Interviewer: What is the target, and where does the binder sit?

Designer: It is a bacterial protein annotated as 30S ribosomal protein S23. The binder, a nanobody, covers a mostly helical site formed by the target's N-terminal stretch and a helix near its C-terminus. Every structure and binding outcome here is a computational prediction, not a measurement.

Interviewer: The target sequence is: MKTYKELDAWQFSMFLAKKIYEITKSFPTYEQYGLSLQMQRAAVSVPSNIAEGSGRNHKKEFVQFLYHSRGSLLELETQVELSKMLDYLDEENYLEVSSLIKRTHRIINGLIFSLKNSPTTNNQQRTTAEE

The starting nanobody, numbered sequentially rather than by an antibody scheme, is: DVQLVESGGGLVQPGGSLRLSCAASGFTDNKGAMGWFRQAPGKEREFIGAIFLSLGIIYYADSEQGRFTISRDNSKNTLYLQMNSLRPEDTAVYYCAKSGGDGYYLSSEEYYDYWGQGTLVTVSS

Computed backbone of the complex, before any changes:
């Protein structure tokens, strides 16, 4: 059977979380339990909700967890914008992380769309022809 | 149009090694993933692994036990599958595939929009 590790949404969001940990290491040490921690928690929440949702029996429950992932991604985006305004992020890292966030957002939306619009097949998790 | 051409298949003895290539053309972005599948006689097509083109992250199927390595030469737009310690049960037609980036499962055939025609690998003493 398919596992959440096979989801591109999970893989992209895990990569994004890793990058957030890398860039927040360079934040001022007084942010260790402030903005750095908040960003790390938001970043980890994205793949965590994807994985938890994928373990539910119903597509509707899965989609609800994906909404939570998307919410955490928007929280993270806000924190990245603030980090740029505070001069914690150089232009290169800001552009890279912002691009990853936008790609992850699009991928999560694509997964939501696929789950809502998947035709019924002989197997609930498999689609033999997607229209 | 996107075209994928596999090569490098052939006859090899058990324990041997083989490197498959997938030359890709006809796309200009790094969206989505490229992957390897195989289909043994009488069996369903099986996912081996994939690389996310923009991230460079490689995911292998859980059944993969470290004998196969996926890599990519960005300058030549070519995907590779290095197969080591080959066994008779590795005999199959090997397929390269490319997705456009829609969200779904990497192991699912419907994730991939483009497929090569395959290259035969035969492992026999």
């Amino acid at each position: 059977m398919k596992t959440y590790k096979e989801l591109d949404a999970w893989q992209f969001s895990m990569f994004l979380a890793k990058k957030i940990y890398e860039i927040t290491k360079s934040f001022p040490t007084y942010e260790q339990y402030g903005l750095s921690l908040q960003m790390q928690r938001a970043a980890v929440s994205v793949p965590s909700n994807i994985a938890e949702g994928s373990g539910r029996n119903h597509k509707k429950e899965f989609v609800q967890f994906l909404y939570h992932s998307r919410g955490s991604l928007l929280e993270l985006e806000t924190q990245v914008e603030l980090s740029k305004m505070l001069d914690y992020l150089d232009e290169e890292n800001y552009l890279e992380v912002s691009s990853l966030i936008k790609r992850t957002h699009r991928i999560i939306n694509g997964l939501i769309f696929s789950l809502k619009n998947s035709p019924t097949t002989n197997n609930q998790q498999r689609t033999t022809a997607e229209e | 149009d996107v075209q994928l051409v596999e090569s490098g298949g052939g006859l090899v003895q058990p324990g041997g090694s083989l490197r498959l290539s997938c030359a890709a053309s006809g796309f200009t972005d790094n969206k989505g993933a490229m992957g390897w599948f195989r289909q043994a006689p009488g069996k369903e097509r099986e996912f081996i692994g994939a690389i996310f083109l923009s991230l460079g992250i490689i995911y292998y199927a859980d059944s993969e036990q470290g004998r196969f390595t996926i890599s990519r030469d960005n300058s030549k737009n070519t995907l590779y599958l290095q197969m080591n310690s080959l066994r008779p049960e590795d005999t199959a037609v090997y397929y390269c595939a490319k997705s456009g980036g829609d969200g779904y499962y990497l192991s699912s055939e419907e994730y991939y929009d483009y497929w090569g025609q395959g290259t035969l690998v035969t492992v026999s003493s």

What does Phe52Asn/Leu55Ser/Ile57Asn do to it?

Designer: That mutant is disfavored by the calculation. In the starting CDR2, Phe52 rests against target Asp8, Gln11 and Phe12, Leu55 against target Phe12 and Phe15, and Ile57 against that same Phe15. With the polar replacements, no reliable pose emerges, probably because they cover the aromatic patch poorly.

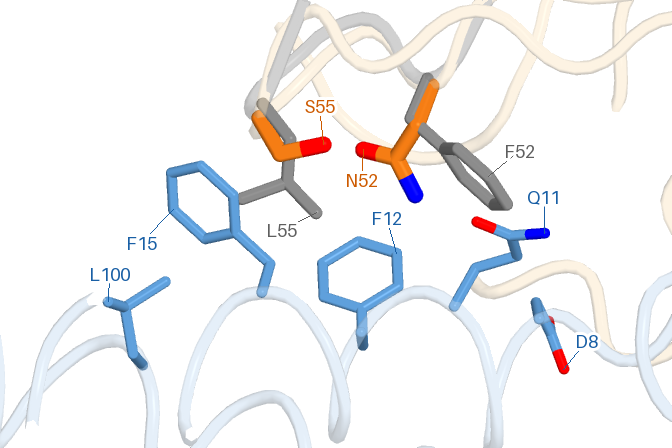
Phe52Asn and Leu55Ser are overlaid on the earlier pose, with old side chains gray, new ones orange, and target Asp8, Gln11, Phe12, Phe15 and Leu100 blue. Each close-up shows one of several predicted models, with close polar atoms joined by dashes; the description keeps to bonds found in a majority of the models.

Interviewer: And Phe52Ser alone?

Designer: It too is disfavored, and the nanobody again cannot be placed with confidence. Removing the ring that lies on target Asp8, Gln11 and Phe12 seems enough to unsettle the interface. The starting design remains the current lead.

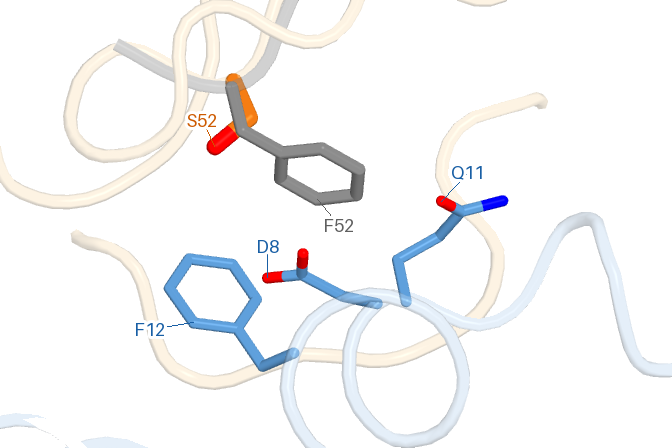
Phe52Ser is shown beside target Asp8, Gln11 and Phe12.

Interviewer: What about Leu55Ile?

Designer: The calculation strongly favors it, making it the current lead. Isoleucine touches target Phe12 and Phe15 just as leucine does, while the backbone of binder Gly103 gains a hydrogen bond to target Asp8. Branching nearer the backbone may fit those rings better, though the contacts hardly explain so large a gain.

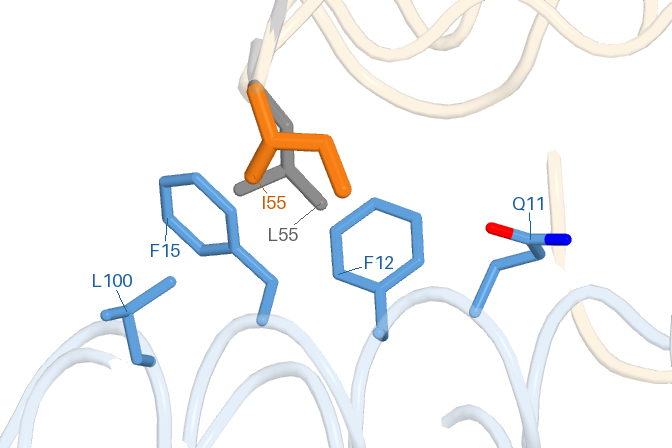
Leu55Ile appears with target Gln11, Phe12, Phe15 and Leu100.

Interviewer: How does Gly32His/Phe52Tyr/Ser99Arg compare with that?

Designer: It is favored, and all three substitutions carry forward. Tyr52 keeps the ring's packing and adds a hydrogen bond to target Asp8. In CDR3, Arg99 forms a salt bridge with the same aspartate, where serine has no stable contact. His32 in CDR1, like glycine, only grazes target Arg103.

The pose also shifts. Binder Ser54 and the Lys31 backbone gain hydrogen bonds to target Arg103, some CDR3 contacts disappear, and binder Asp102 approaches the like-charged Asp8. Better pairing of Asp8 plausibly helps, but no single substitution can take the credit.

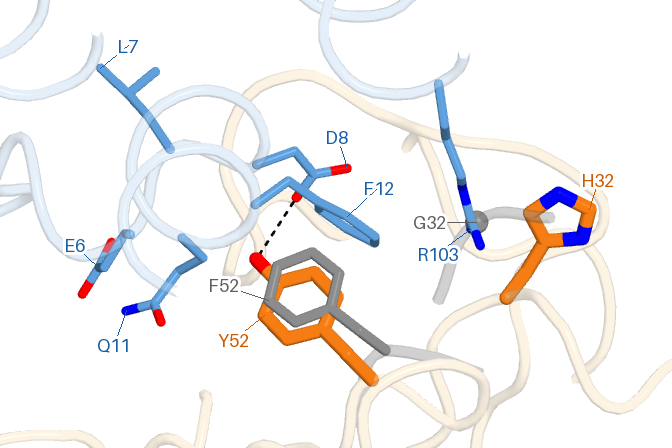
Phe52Tyr and Gly32His are drawn with target residues including Asp8, Gln11, Phe12 and Arg103.

Interviewer: What happens with His32Asp/Ser54Asn/Tyr59Lys?

Designer: This one is heavily disfavored. Binder Tyr59 lies against target Lys5 and Glu6, whereas lysine only brushes them and Gln11. Asn54 loses serine's hydrogen bond to target Arg103, and position 32 stays marginal. A new salt bridge from binder Asp102 to target Arg106 does not compensate. Trading a ring for a positive charge near Lys5 may be costly, but that change is not isolated.

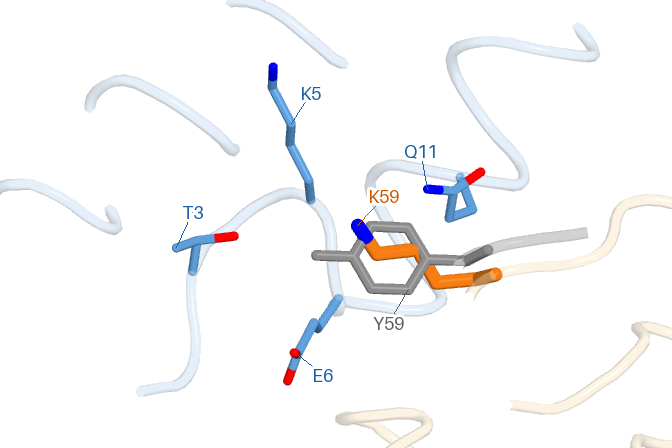
Tyr59Lys is shown near target Thr3, Lys5, Glu6 and Gln11.

Interviewer: And Tyr104Val?

Designer: Valine is favored by the calculation and joins the current lead. The CDR3 tyrosine touches target Leu7, Leu111 and Ser114. Valine keeps only Leu111 of these, along with the backbone-to-backbone hydrogen bond to target Asp8. A compact hydrophobic group may sit more comfortably here, despite touching less.

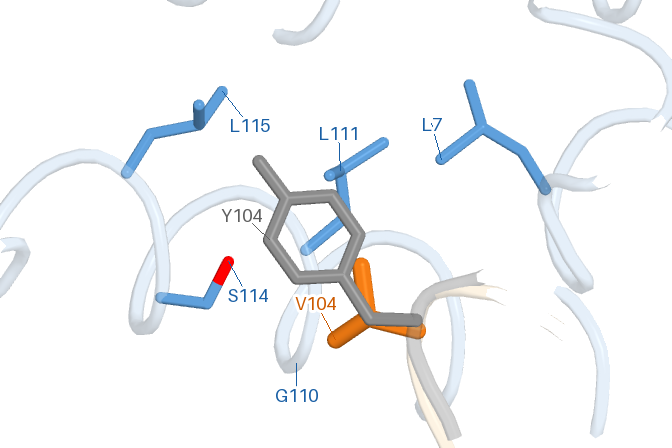
Tyr104Val appears among target Leu7, Gly110, Leu111, Ser114 and Leu115.

Interviewer: What comes of His32Asn/Tyr52Phe/Arg99Glu?

Designer: The calculation disfavors it by a wide margin. Target Asp8 loses both the hydrogen bond from Tyr52 and the salt bridge from Arg99, and Glu99 finds no lasting partner. Position 32 still only skims the surface. The pose moves, and binder Lys31 and Asp102 lose their bonds to target Arg103. Replacing Asp8's partners with a plain ring and another acid is a likely cause.

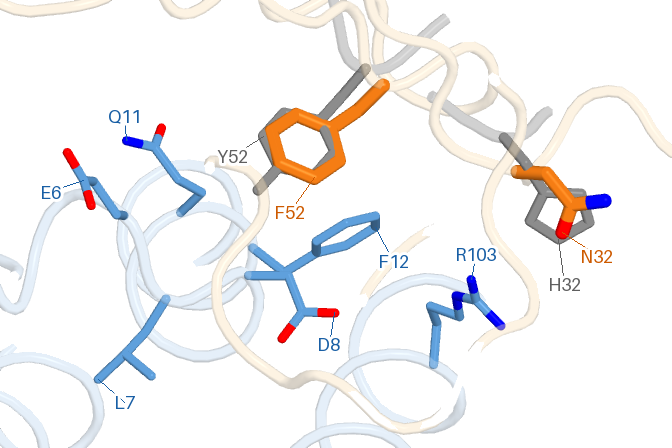
Tyr52Phe and His32Asn are shown with target residues including Asp8, Gln11, Phe12 and Arg103.

Interviewer: How about Ile55Met/Gly103His/Ser107Tyr?

Designer: It is also strongly disfavored. Met55 still covers target Phe12 and Phe15 and reaches Gln11, and His103 keeps the backbone bond to target Asp8. Tyr107, however, leans on target Glu6 instead of hydrogen bonding to it. Binder Tyr59 picks up a bond to Glu6, but binder Tyr105 loses its packing against target Lys2 and Glu6. Added bulk may disturb CDR3, although methionine could share the blame.

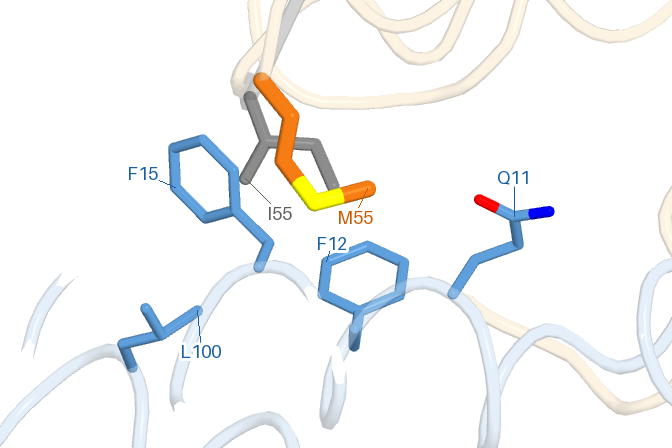
Ile55Met is drawn beside target Gln11, Phe12, Phe15 and Leu100.

Interviewer: What does Ser54Gly do?

Designer: The calculation has no real preference, so the current lead keeps serine. Glycine gives up the hydrogen bond to target Arg103 and makes no steady contact of its own, suggesting that this bond contributes little.

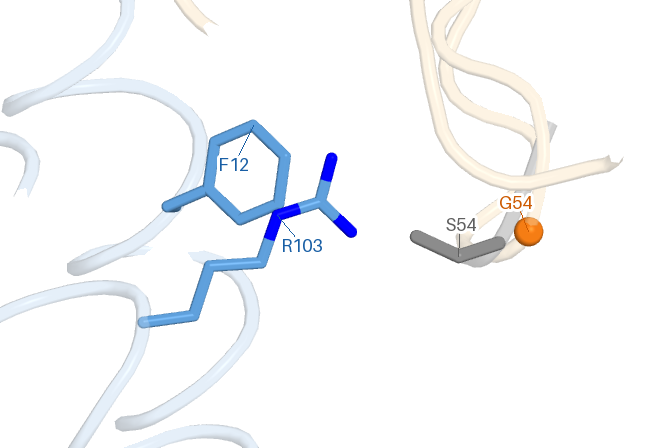
Ser54Gly is shown with target Phe12 and Arg103.

Interviewer: And Tyr52Arg?

Designer: Arginine is disfavored. It retains tyrosine's packing, forms a salt bridge with target Asp8, and hydrogen bonds to target Gln11 and the Glu6 backbone, so the contacts alone do not explain the result. Perhaps a rigid ring suits this spot better than a flexible, charged chain that must shed water, especially with binder Arg99 already serving Asp8.

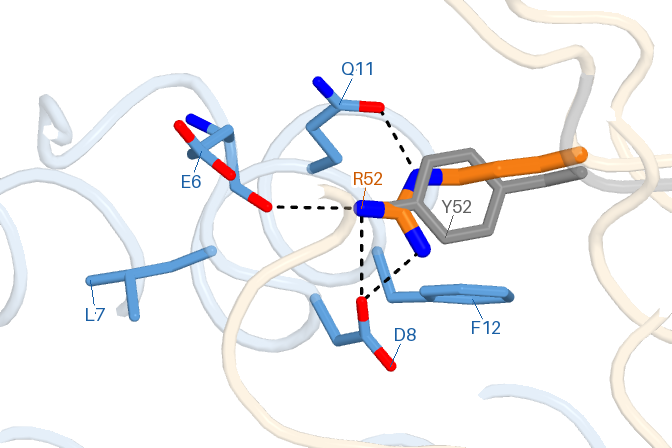
Tyr52Arg appears with target Glu6, Leu7, Asp8, Gln11 and Phe12.

Interviewer: Where does Gly103Ser/Val104Ile/Leu106Asn land?

Designer: It is sharply disfavored by the calculation. The backbone bonds to target Asp8 and Glu6 persist, Ser103 adds a bond to Asp8, Ile104 reaches target Ser114, and Asn106 settles against Glu6. Nothing there accounts for the drop. The loop may need glycine's flexibility or a nonpolar residue at 106, but this mutant cannot separate the causes.

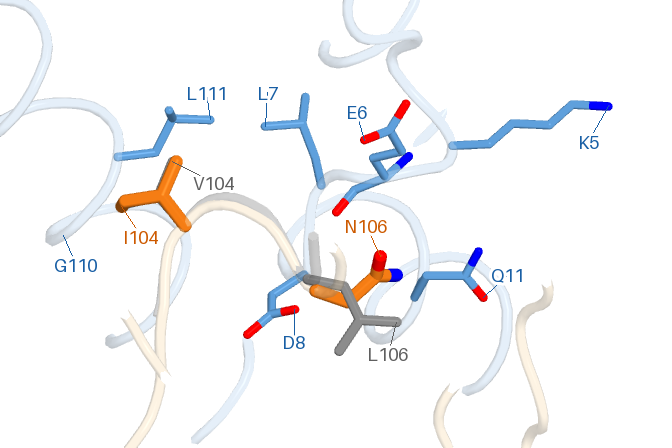
Val104Ile and Leu106Asn are drawn with target residues including Glu6, Asp8 and Leu111.

Interviewer: What about Ser54Tyr?

Designer: It comes out about level, and serine stays. The ring exchanges the hydrogen bond to target Arg103 for glancing contacts with target Phe12, Phe15, Glu96, Leu100 and Arg103. Since glycine and tyrosine both make little difference, this position looks permissive.

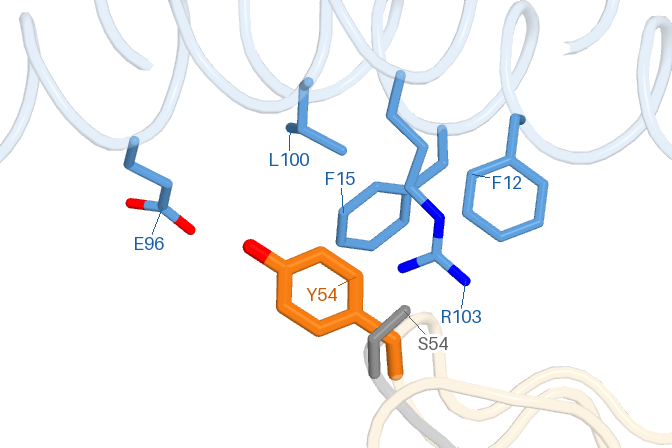
Ser54Tyr is shown among target Phe12, Phe15, Glu96, Leu100 and Arg103.

Interviewer: How does Leu106Phe fare?

Designer: The calculation strongly disfavors it. Leucine's contact is a backbone-to-backbone hydrogen bond with target Glu6. Phenylalanine preserves that and presses against target Lys5, Glu6 and Gln11. The large ring may crowd this polar stretch where the two backbones meet.

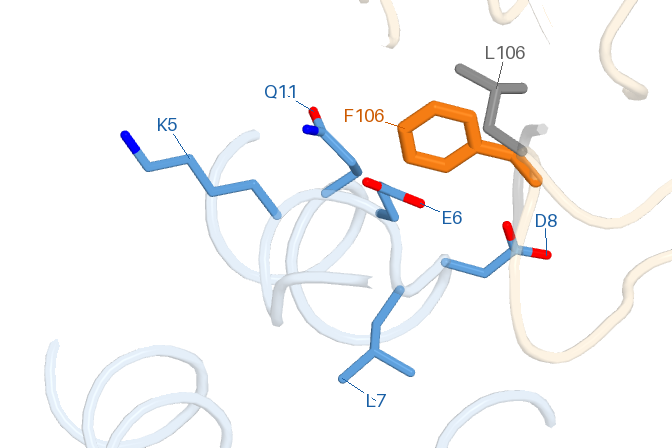
Leu106Phe appears beside target Lys5, Glu6, Leu7, Asp8 and Gln11.

Interviewer: And Leu106Val?

Designer: That is neither favored nor disfavored, so leucine remains. Valine holds the same backbone bond and adds packing against target Glu6. The position seems to work mainly through its main chain, with room for a modest aliphatic group.

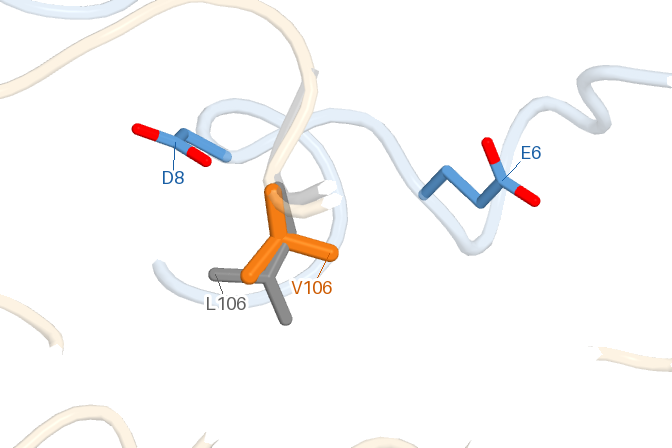
Leu106Val is drawn with target Glu6 and Asp8.

Interviewer: What does Val104Met give?

Designer: A mutant disfavored by the calculation. Methionine keeps the backbone bond to target Asp8 and the contact with target Leu111, and extends to Ser114 as tyrosine does. Both larger residues trail valine, which suggests limited room.

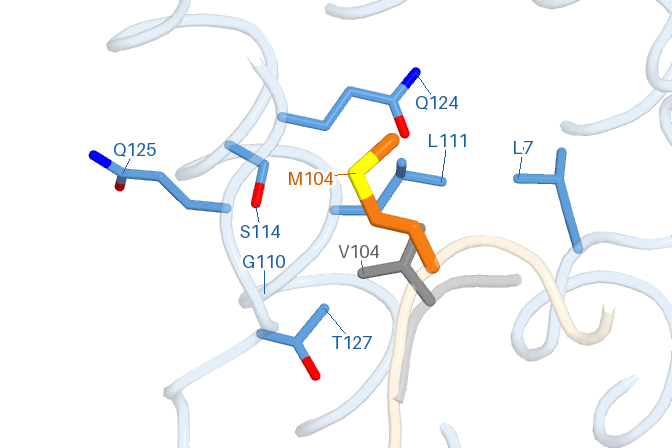
Val104Met is shown with target residues including Leu7, Gly110, Leu111 and Ser114.

Interviewer: Which design is best overall?

Designer: The one carrying Gly32His/Phe52Tyr/Leu55Ile/Ser99Arg/Tyr104Val. It is strongly favored over the start, and its interface is predicted with confidence.

Its sequence is: DVQLVESGGGLVQPGGSLRLSCAASGFTDNKHAMGWFRQAPGKEREFIGAIYLSIGIIYYADSEQGRFTISRDNSKNTLYLQMNSLRPEDTAVYYCAKRGGDGVYLSSEEYYDYWGQGTLVTVSS

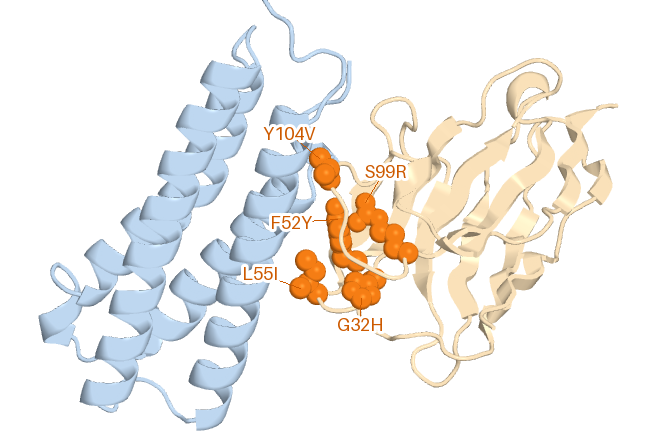
The whole final complex shows the target in pale blue and the binder in pale orange, with side chains that differ from the start as orange spheres.

Interviewer: So what does this target want from a binder?

Designer: The predictions favor hydrophobic cover for target Phe12 and Phe15, with an aromatic ring at binder position 52 and isoleucine at 55, alongside Ile57. They also favor polar partners for target Asp8, supplied by Tyr52 and Arg99, though the evidence for those two is joint.

In CDR3, the favored design pairs its backbone with target Glu6 and Asp8, using glycine at 103, compact valine at 104, and leucine at 106, where valine also serves. Binder Tyr59, Tyr105 and Ser107 surround Glu6 and seem worth keeping, while position 54 tolerates variety.

The predictions argue against serine or arginine at 52, long or bulky side chains at 104, phenylalanine at 106 and, less certainly, an acid at 99 or lysine at 59. On this surface, extra contacts often fail to improve predicted binding, and fit appears to matter more.